User: The target is the NUP54 ferredoxin-like domain from Tetrapoda.

Target sequence: DEDGLISLIFNKKESDIRGQQQQLVESLHKVLGGHQTLTVNVEGVKTKADNQTEVIIYVVERSPNGTSRRVGASALFSYFEQAHIKANMQSLGVTGAMAQTELSPVQIKQLIQNPL

Starting nanobody, numbered sequentially along the chain: QVQLQESGGGLVMTGGSLRLSCAVSGRTRRIKNFAWFRQAPGKEREFVSGMYVRAGITYSADSVKDRFTISRDKTKNTVYLQMNSLKPEDTAVYYCAAGNTIPLDGSGDPIYYDYWGQGTQVTVSS

Expert: All structures and binding outcomes here are computed predictions, untested by experiment.

User: Do the binder changes p.Thr101Phe and p.Ile102Tyr strengthen or weaken the complex?

Expert: They greatly weaken the predicted complex. In the binder's CDR3, Thr101 rests against target Met98 and Gln100, while Ile102 makes a backbone hydrogen bond with target Ala99. The mutant has no reliable pose, perhaps because aromatic rings crowd this close pairing.

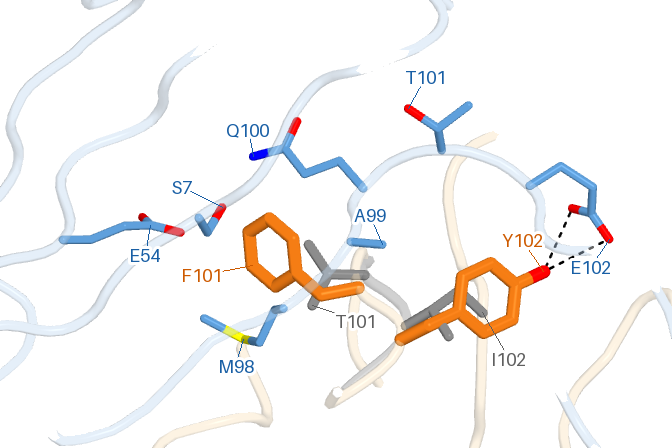
Changes p.Thr101Phe and p.Ile102Tyr near target Met98, Ala99 and Gln100, with old side chains gray, new ones orange and target residues blue. Here and below, any dashes link polar atoms that lie close in one sampled model; the text follows the consensus of the predictions, so the two can differ.

User: In which direction do p.Tyr52Phe and p.Leu104Ala push binding?

Expert: Sharply downward, with no dependable pose predicted. Binder Tyr52, in CDR2, lies against target Ile108 and Ile112, and Leu104 nestles among target Phe77, Ala97, Met98, Leu111 and Leu116. Alanine probably underfills that hydrophobic pocket, though the lost tyrosine hydroxyl may also matter.

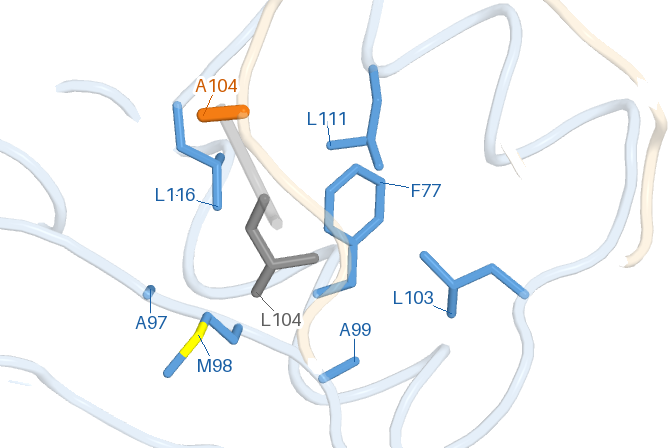
Change p.Leu104Ala, overlaid on the earlier pose, near target Phe77, Leu111 and Leu116.

User: Is binding gained or reduced with p.Ala55Ser, p.Leu104Val and p.Ile111Glu?

Expert: Predicted binding is much reduced, and the placement is uncertain. Binder Ala55 touches target Pro105, and Ile111 leans on target Lys48 and Gln52. Both become more polar, while valine shortens the reach into the pocket, so any of them could be responsible.

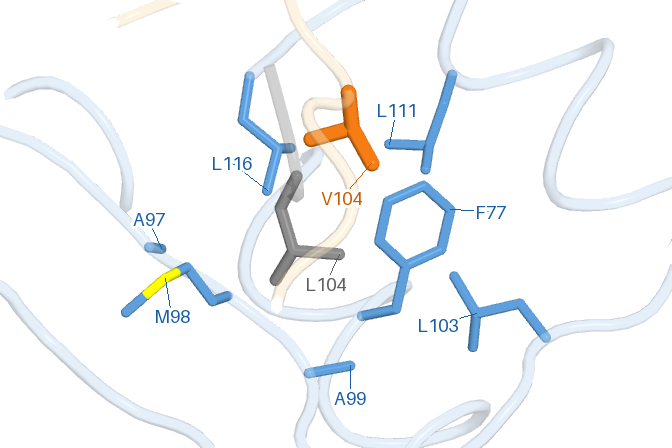
Change p.Leu104Val, overlaid on the earlier pose, near target Phe77, Met98 and Leu111.

User: What happens to affinity with p.Ile31Thr, p.Phe34Met and p.Gly99Leu?

Expert: Predicted affinity holds about steady, so the working design remains the starting sequence. Binder positions 31 and 34, in CDR1, make no lasting contact before or after, and Leu99 only grazes target Met98. Binder Tyr59 and Tyr112 gain contact with target Ile112 and Ile9 respectively, while Leu104 loses target Phe77.

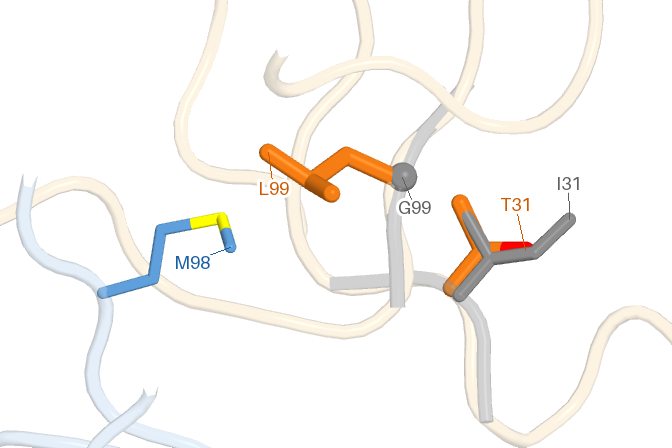
Changes p.Gly99Leu and p.Ile31Thr, shown with target Met98.

User: Do p.Gly106Pro and p.Asp109Asn improve affinity?

Expert: No, predicted affinity drops steeply, and no clear pose emerges. Binder Gly106 only brushes target Pro115, and Asp109 has no stable contact. Contacts explain little here, but proline's rigidity or the lost charge might reshape CDR3.

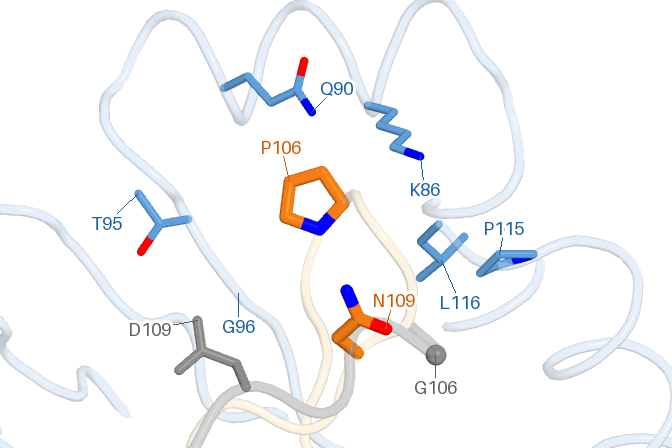
Changes p.Gly106Pro and p.Asp109Asn, overlaid on the earlier pose, with target Gly96, Pro115 and Leu116.

User: Is the mutant with p.Ala55Gln, p.Leu104Tyr and p.Asp105Ser a stronger or weaker binder than the working design?

Expert: A far weaker one, as modelled. Binder Gln55 adds hydrogen bonds to target Glu102 and Leu103, and Ser105 settles against target Pro115 and Leu116. Tyr104 reaches target Phe80 and Glu81 but gives up Met98 and the backbone bond to Leu116. The new contacts may come at the cost of a poorer pocket fit.

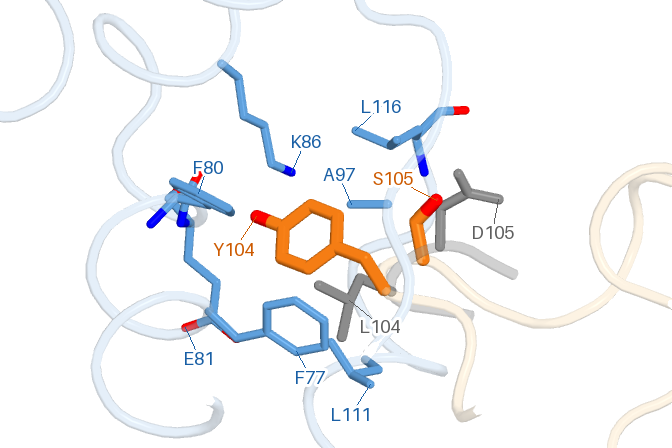
Changes p.Leu104Tyr and p.Asp105Ser near target Phe77, Phe80, Glu81 and Leu116.

User: Do p.Lys32Gly and p.Ile102Leu strengthen or weaken the complex?

Expert: They weaken it severely in the prediction, leaving no trustworthy pose. Glycine cannot keep binder Lys32's salt bridge to target Glu2 or its hydrogen bond to target Gln100. Leucine, branched differently from isoleucine, may also sit less well against target Glu102 and Leu103.

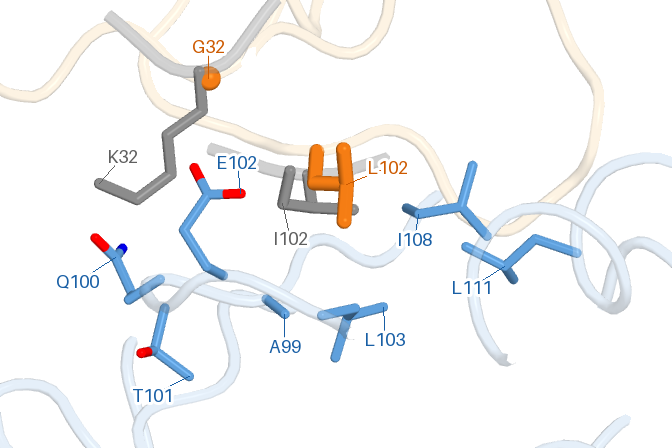
Changes p.Lys32Gly and p.Ile102Leu, overlaid on the earlier pose, near target Gln100, Glu102 and Leu103.

User: Which way do p.Gly106Asp and p.Asp114Gly push binding?

Expert: Far downward in the model, with the pose unresolved. The binder loses Asp114, its salt-bridge partner for target Lys48, and gains a charge near the nonpolar target Pro115. Either could be costly.

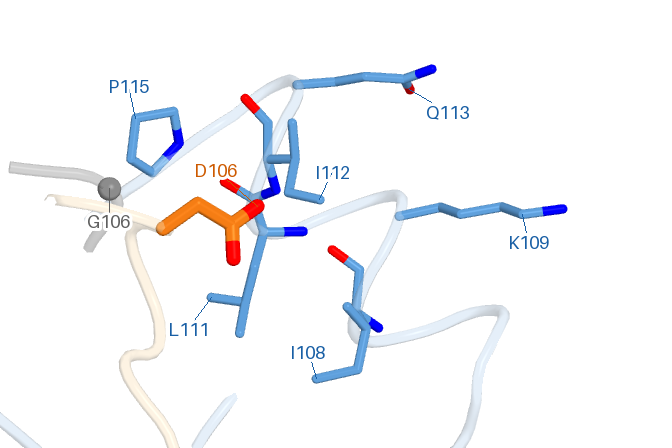
Change p.Gly106Asp, overlaid on the earlier pose, near target Ile112 and Pro115.

User: Is binding gained or reduced with p.Arg30Ser and p.Ile31Thr?

Expert: Predicted binding is gained, and this mutant becomes the working design. Binder Arg30's salt bridge to target Glu2 disappears, and neither new residue holds a contact. Elsewhere, binder Ile57 and Tyr59 meet target Ile112, and Tyr112 hydrogen-bonds to the backbone of target Ala97. The benefit seems indirect, perhaps from a small shift in seating.

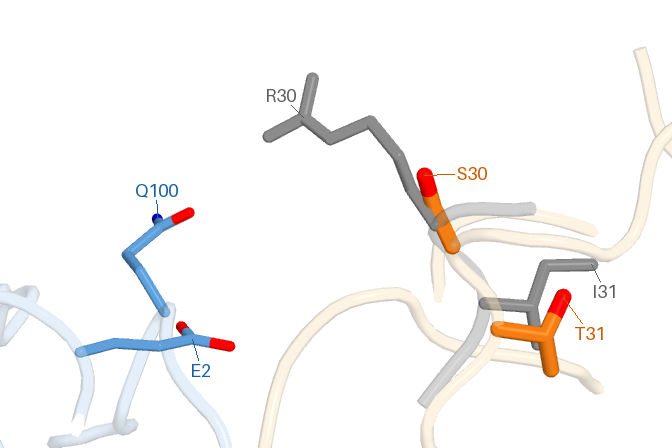
Changes p.Arg30Ser and p.Ile31Thr, shown with target Glu2 and Gln100.

User: What happens to affinity with p.Gly106Thr, p.Asp109Asn and p.Ile111Val?

Expert: Predicted affinity falls heavily, without a credible pose. Binder position 106, near target Pro115, grows, and position 111, against target Lys48 and Gln52, shrinks. Both mutants carrying Asn109 have fared badly, hinting that the aspartate supports the loop, but neither isolates it.

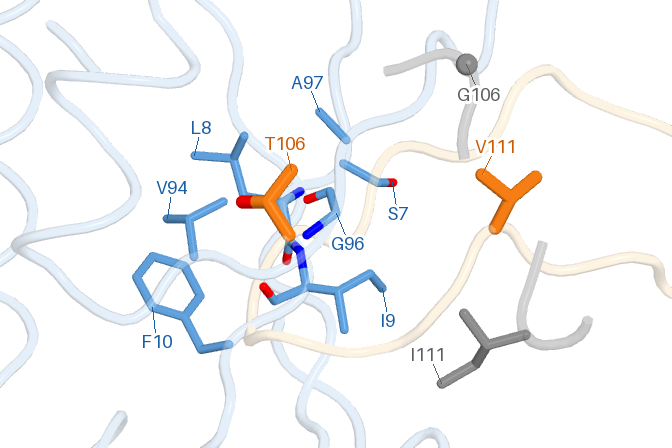
Changes p.Ile111Val and p.Gly106Thr, overlaid on the earlier pose, with target Ile9, Gly96 and Ala97.

User: Do p.Tyr52Trp, p.Thr101His and p.Ile111Leu improve affinity?

Expert: No, predicted affinity drops greatly, and the binder finds no settled position. Larger rings replace binder Tyr52, against target Ile108 and Ile112, and Thr101, against target Met98 and Gln100. Crowding is plausible, though leucine also alters the shape facing target Lys48.

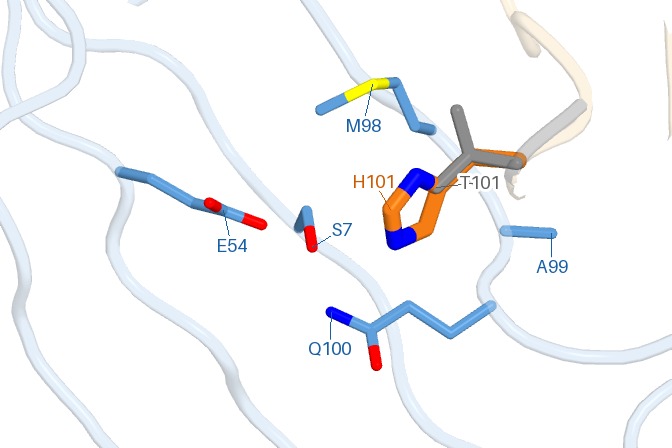
Change p.Thr101His near target Met98, Ala99 and Gln100.

User: Do p.Ile102Ser, p.Pro103Tyr and p.Gly106Met make a stronger or weaker binder?

Expert: A much weaker one is predicted, with no convincing pose. Serine removes the binder's hydrophobic contact with target Leu103, and methionine adds bulk near target Pro115. Binder Pro103 only skims the target, but its ring may brace the neighbouring backbone bonds.

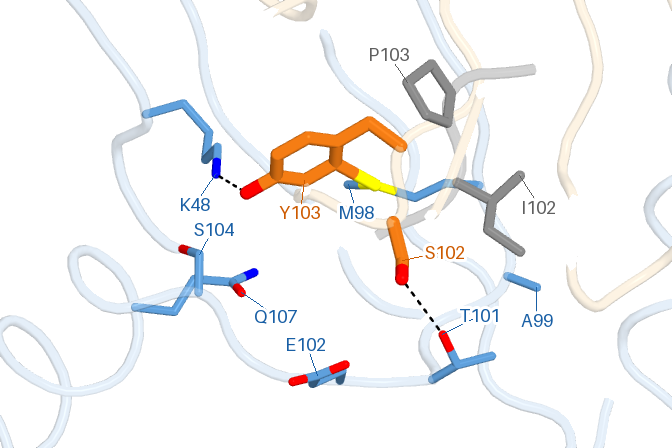
Changes p.Ile102Ser and p.Pro103Tyr near target Met98, Ala99 and Glu102.

User: Do p.Asn100Asp, p.Leu104Phe and p.Asp114Ser strengthen or weaken the complex?

Expert: They weaken the modelled complex considerably. Binder positions 100 and 114 make only glancing contact before and after. Phe104 picks up target Phe80 and Ala99 but loses Leu111 and Leu116, and binder Tyr112 loses its bond to target Ala97. As with tyrosine, a ring may suit this pocket less well than leucine.

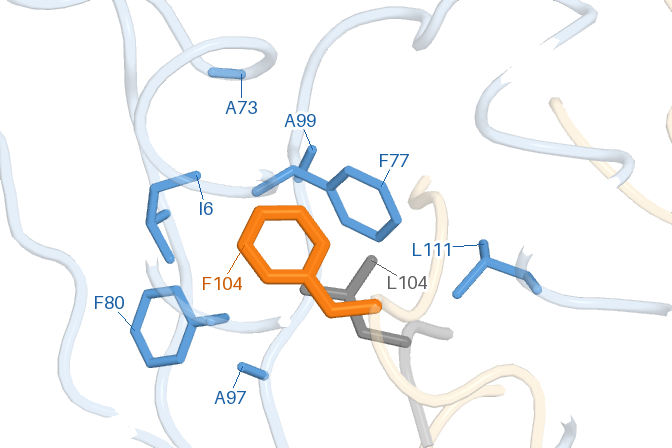
Change p.Leu104Phe among target Ile6, Phe77, Phe80 and Leu111.

User: In which direction do p.Lys32Ala, p.Thr101Gly and p.Ile111Ser push binding?

Expert: Downward, and the predicted pose changes. Binder residue 32 moves from target Thr101 and Glu102 to Phe77, while Gly101 and Ser111 keep only faint contacts. Trimming these side chains together probably removes surface that holds the original orientation.

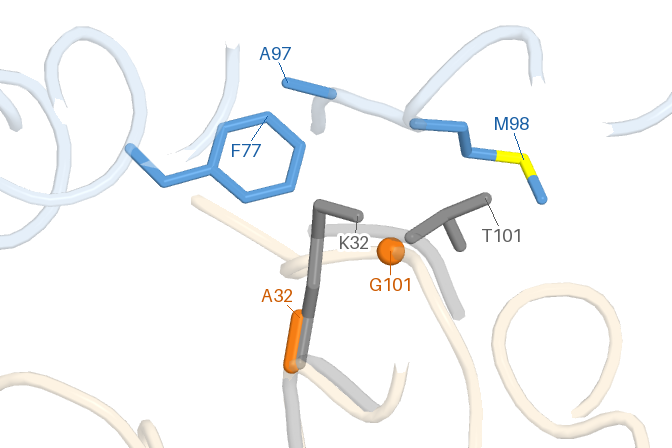
Changes p.Lys32Ala and p.Thr101Gly near target Phe77, Ala97 and Met98, with the old binder overlaid on the new pose.

User: Is binding gained or reduced with p.Gly99Val, p.Gly106Thr and p.Ile111Val?

Expert: Gained, by prediction, so this becomes the working design. Binder Thr106 now rests on target Ile112, and Val111 adds contact with target Ile9 and a backbone hydrogen bond involving Lys48. Binder Asp105 takes over contact with target Leu116 from Leu104, while Val99 has no steady partner. Thr106 and Val111 fared badly alongside Asn109, so either that asparagine is harmful or Val99 helps shape the loop.

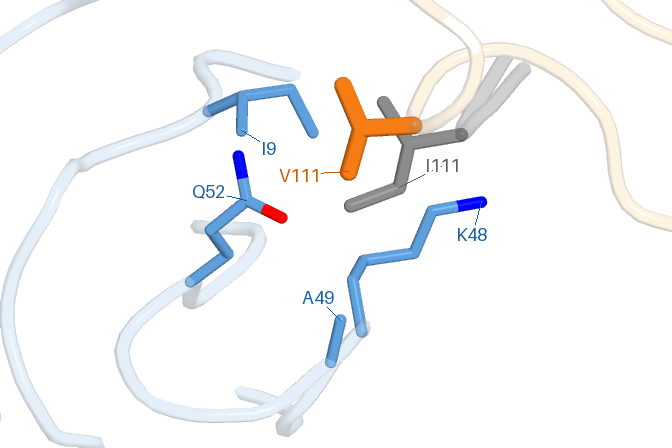
Change p.Ile111Val near target Ile9, Lys48 and Gln52.

User: What happens to affinity with p.Leu104Gln and p.Thr106Met?

Expert: Predicted affinity plunges, and no firm pose remains. Glutamine brings a polar amide to the pocket lined by target Ile6, Phe77 and Met98, where burial is probably costly. Methionine may also be too long to mimic binder Thr106 against target Ile112.

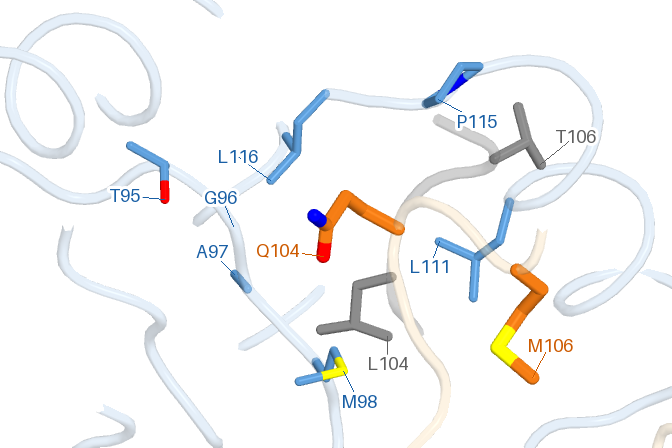
Changes p.Leu104Gln and p.Thr106Met near target Ala97, Met98, Leu111 and Pro115.

User: Which design is best overall?

Expert: The one carrying p.Arg30Ser, p.Ile31Thr, p.Gly99Val, p.Gly106Thr and p.Ile111Val. It is predicted to bind far better than the start, with a confidently modelled interface.

Its sequence is: QVQLQESGGGLVMTGGSLRLSCAVSGRTRSTKNFAWFRQAPGKEREFVSGMYVRAGITYSADSVKDRFTISRDKTKNTVYLQMNSLKPEDTAVYYCAAVNTIPLDTSGDPVYYDYWGQGTQVTVSS

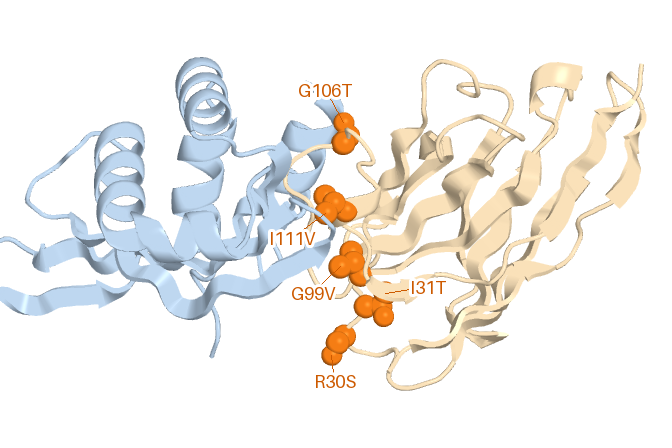
The final complex, with the target pale blue, the binder pale orange and side chains that differ from the start as orange spheres.

User: What does this target want from a binder?

Expert: The predictions favor a CDR3 that pairs with the target's strand, with binder Ile102 and Leu104 making backbone bonds to target Ala99 and Ala97. They favor leucine in the pocket by target Ile6, Phe77 and Met98, compact Thr101 beside it, and binder Tyr112 along target Gly96 to Met98. Binder Val111 and the acidic Asp114 suit the area around target Lys48.

On the target's helix, Pro105, Ile108 and Ile112 favor largely nonpolar packing from binder Tyr52, Ala55, Ile57, Tyr59 and Thr106. Binder Lys32 is worth keeping, whereas the Arg30 salt bridge appears dispensable.

The predictions argue against smaller, aromatic or polar replacements at binder position 104, rings at 101, replacing Ile102, and asparagine at 109. Every mutant combines changes, so these preferences for individual positions remain inferences.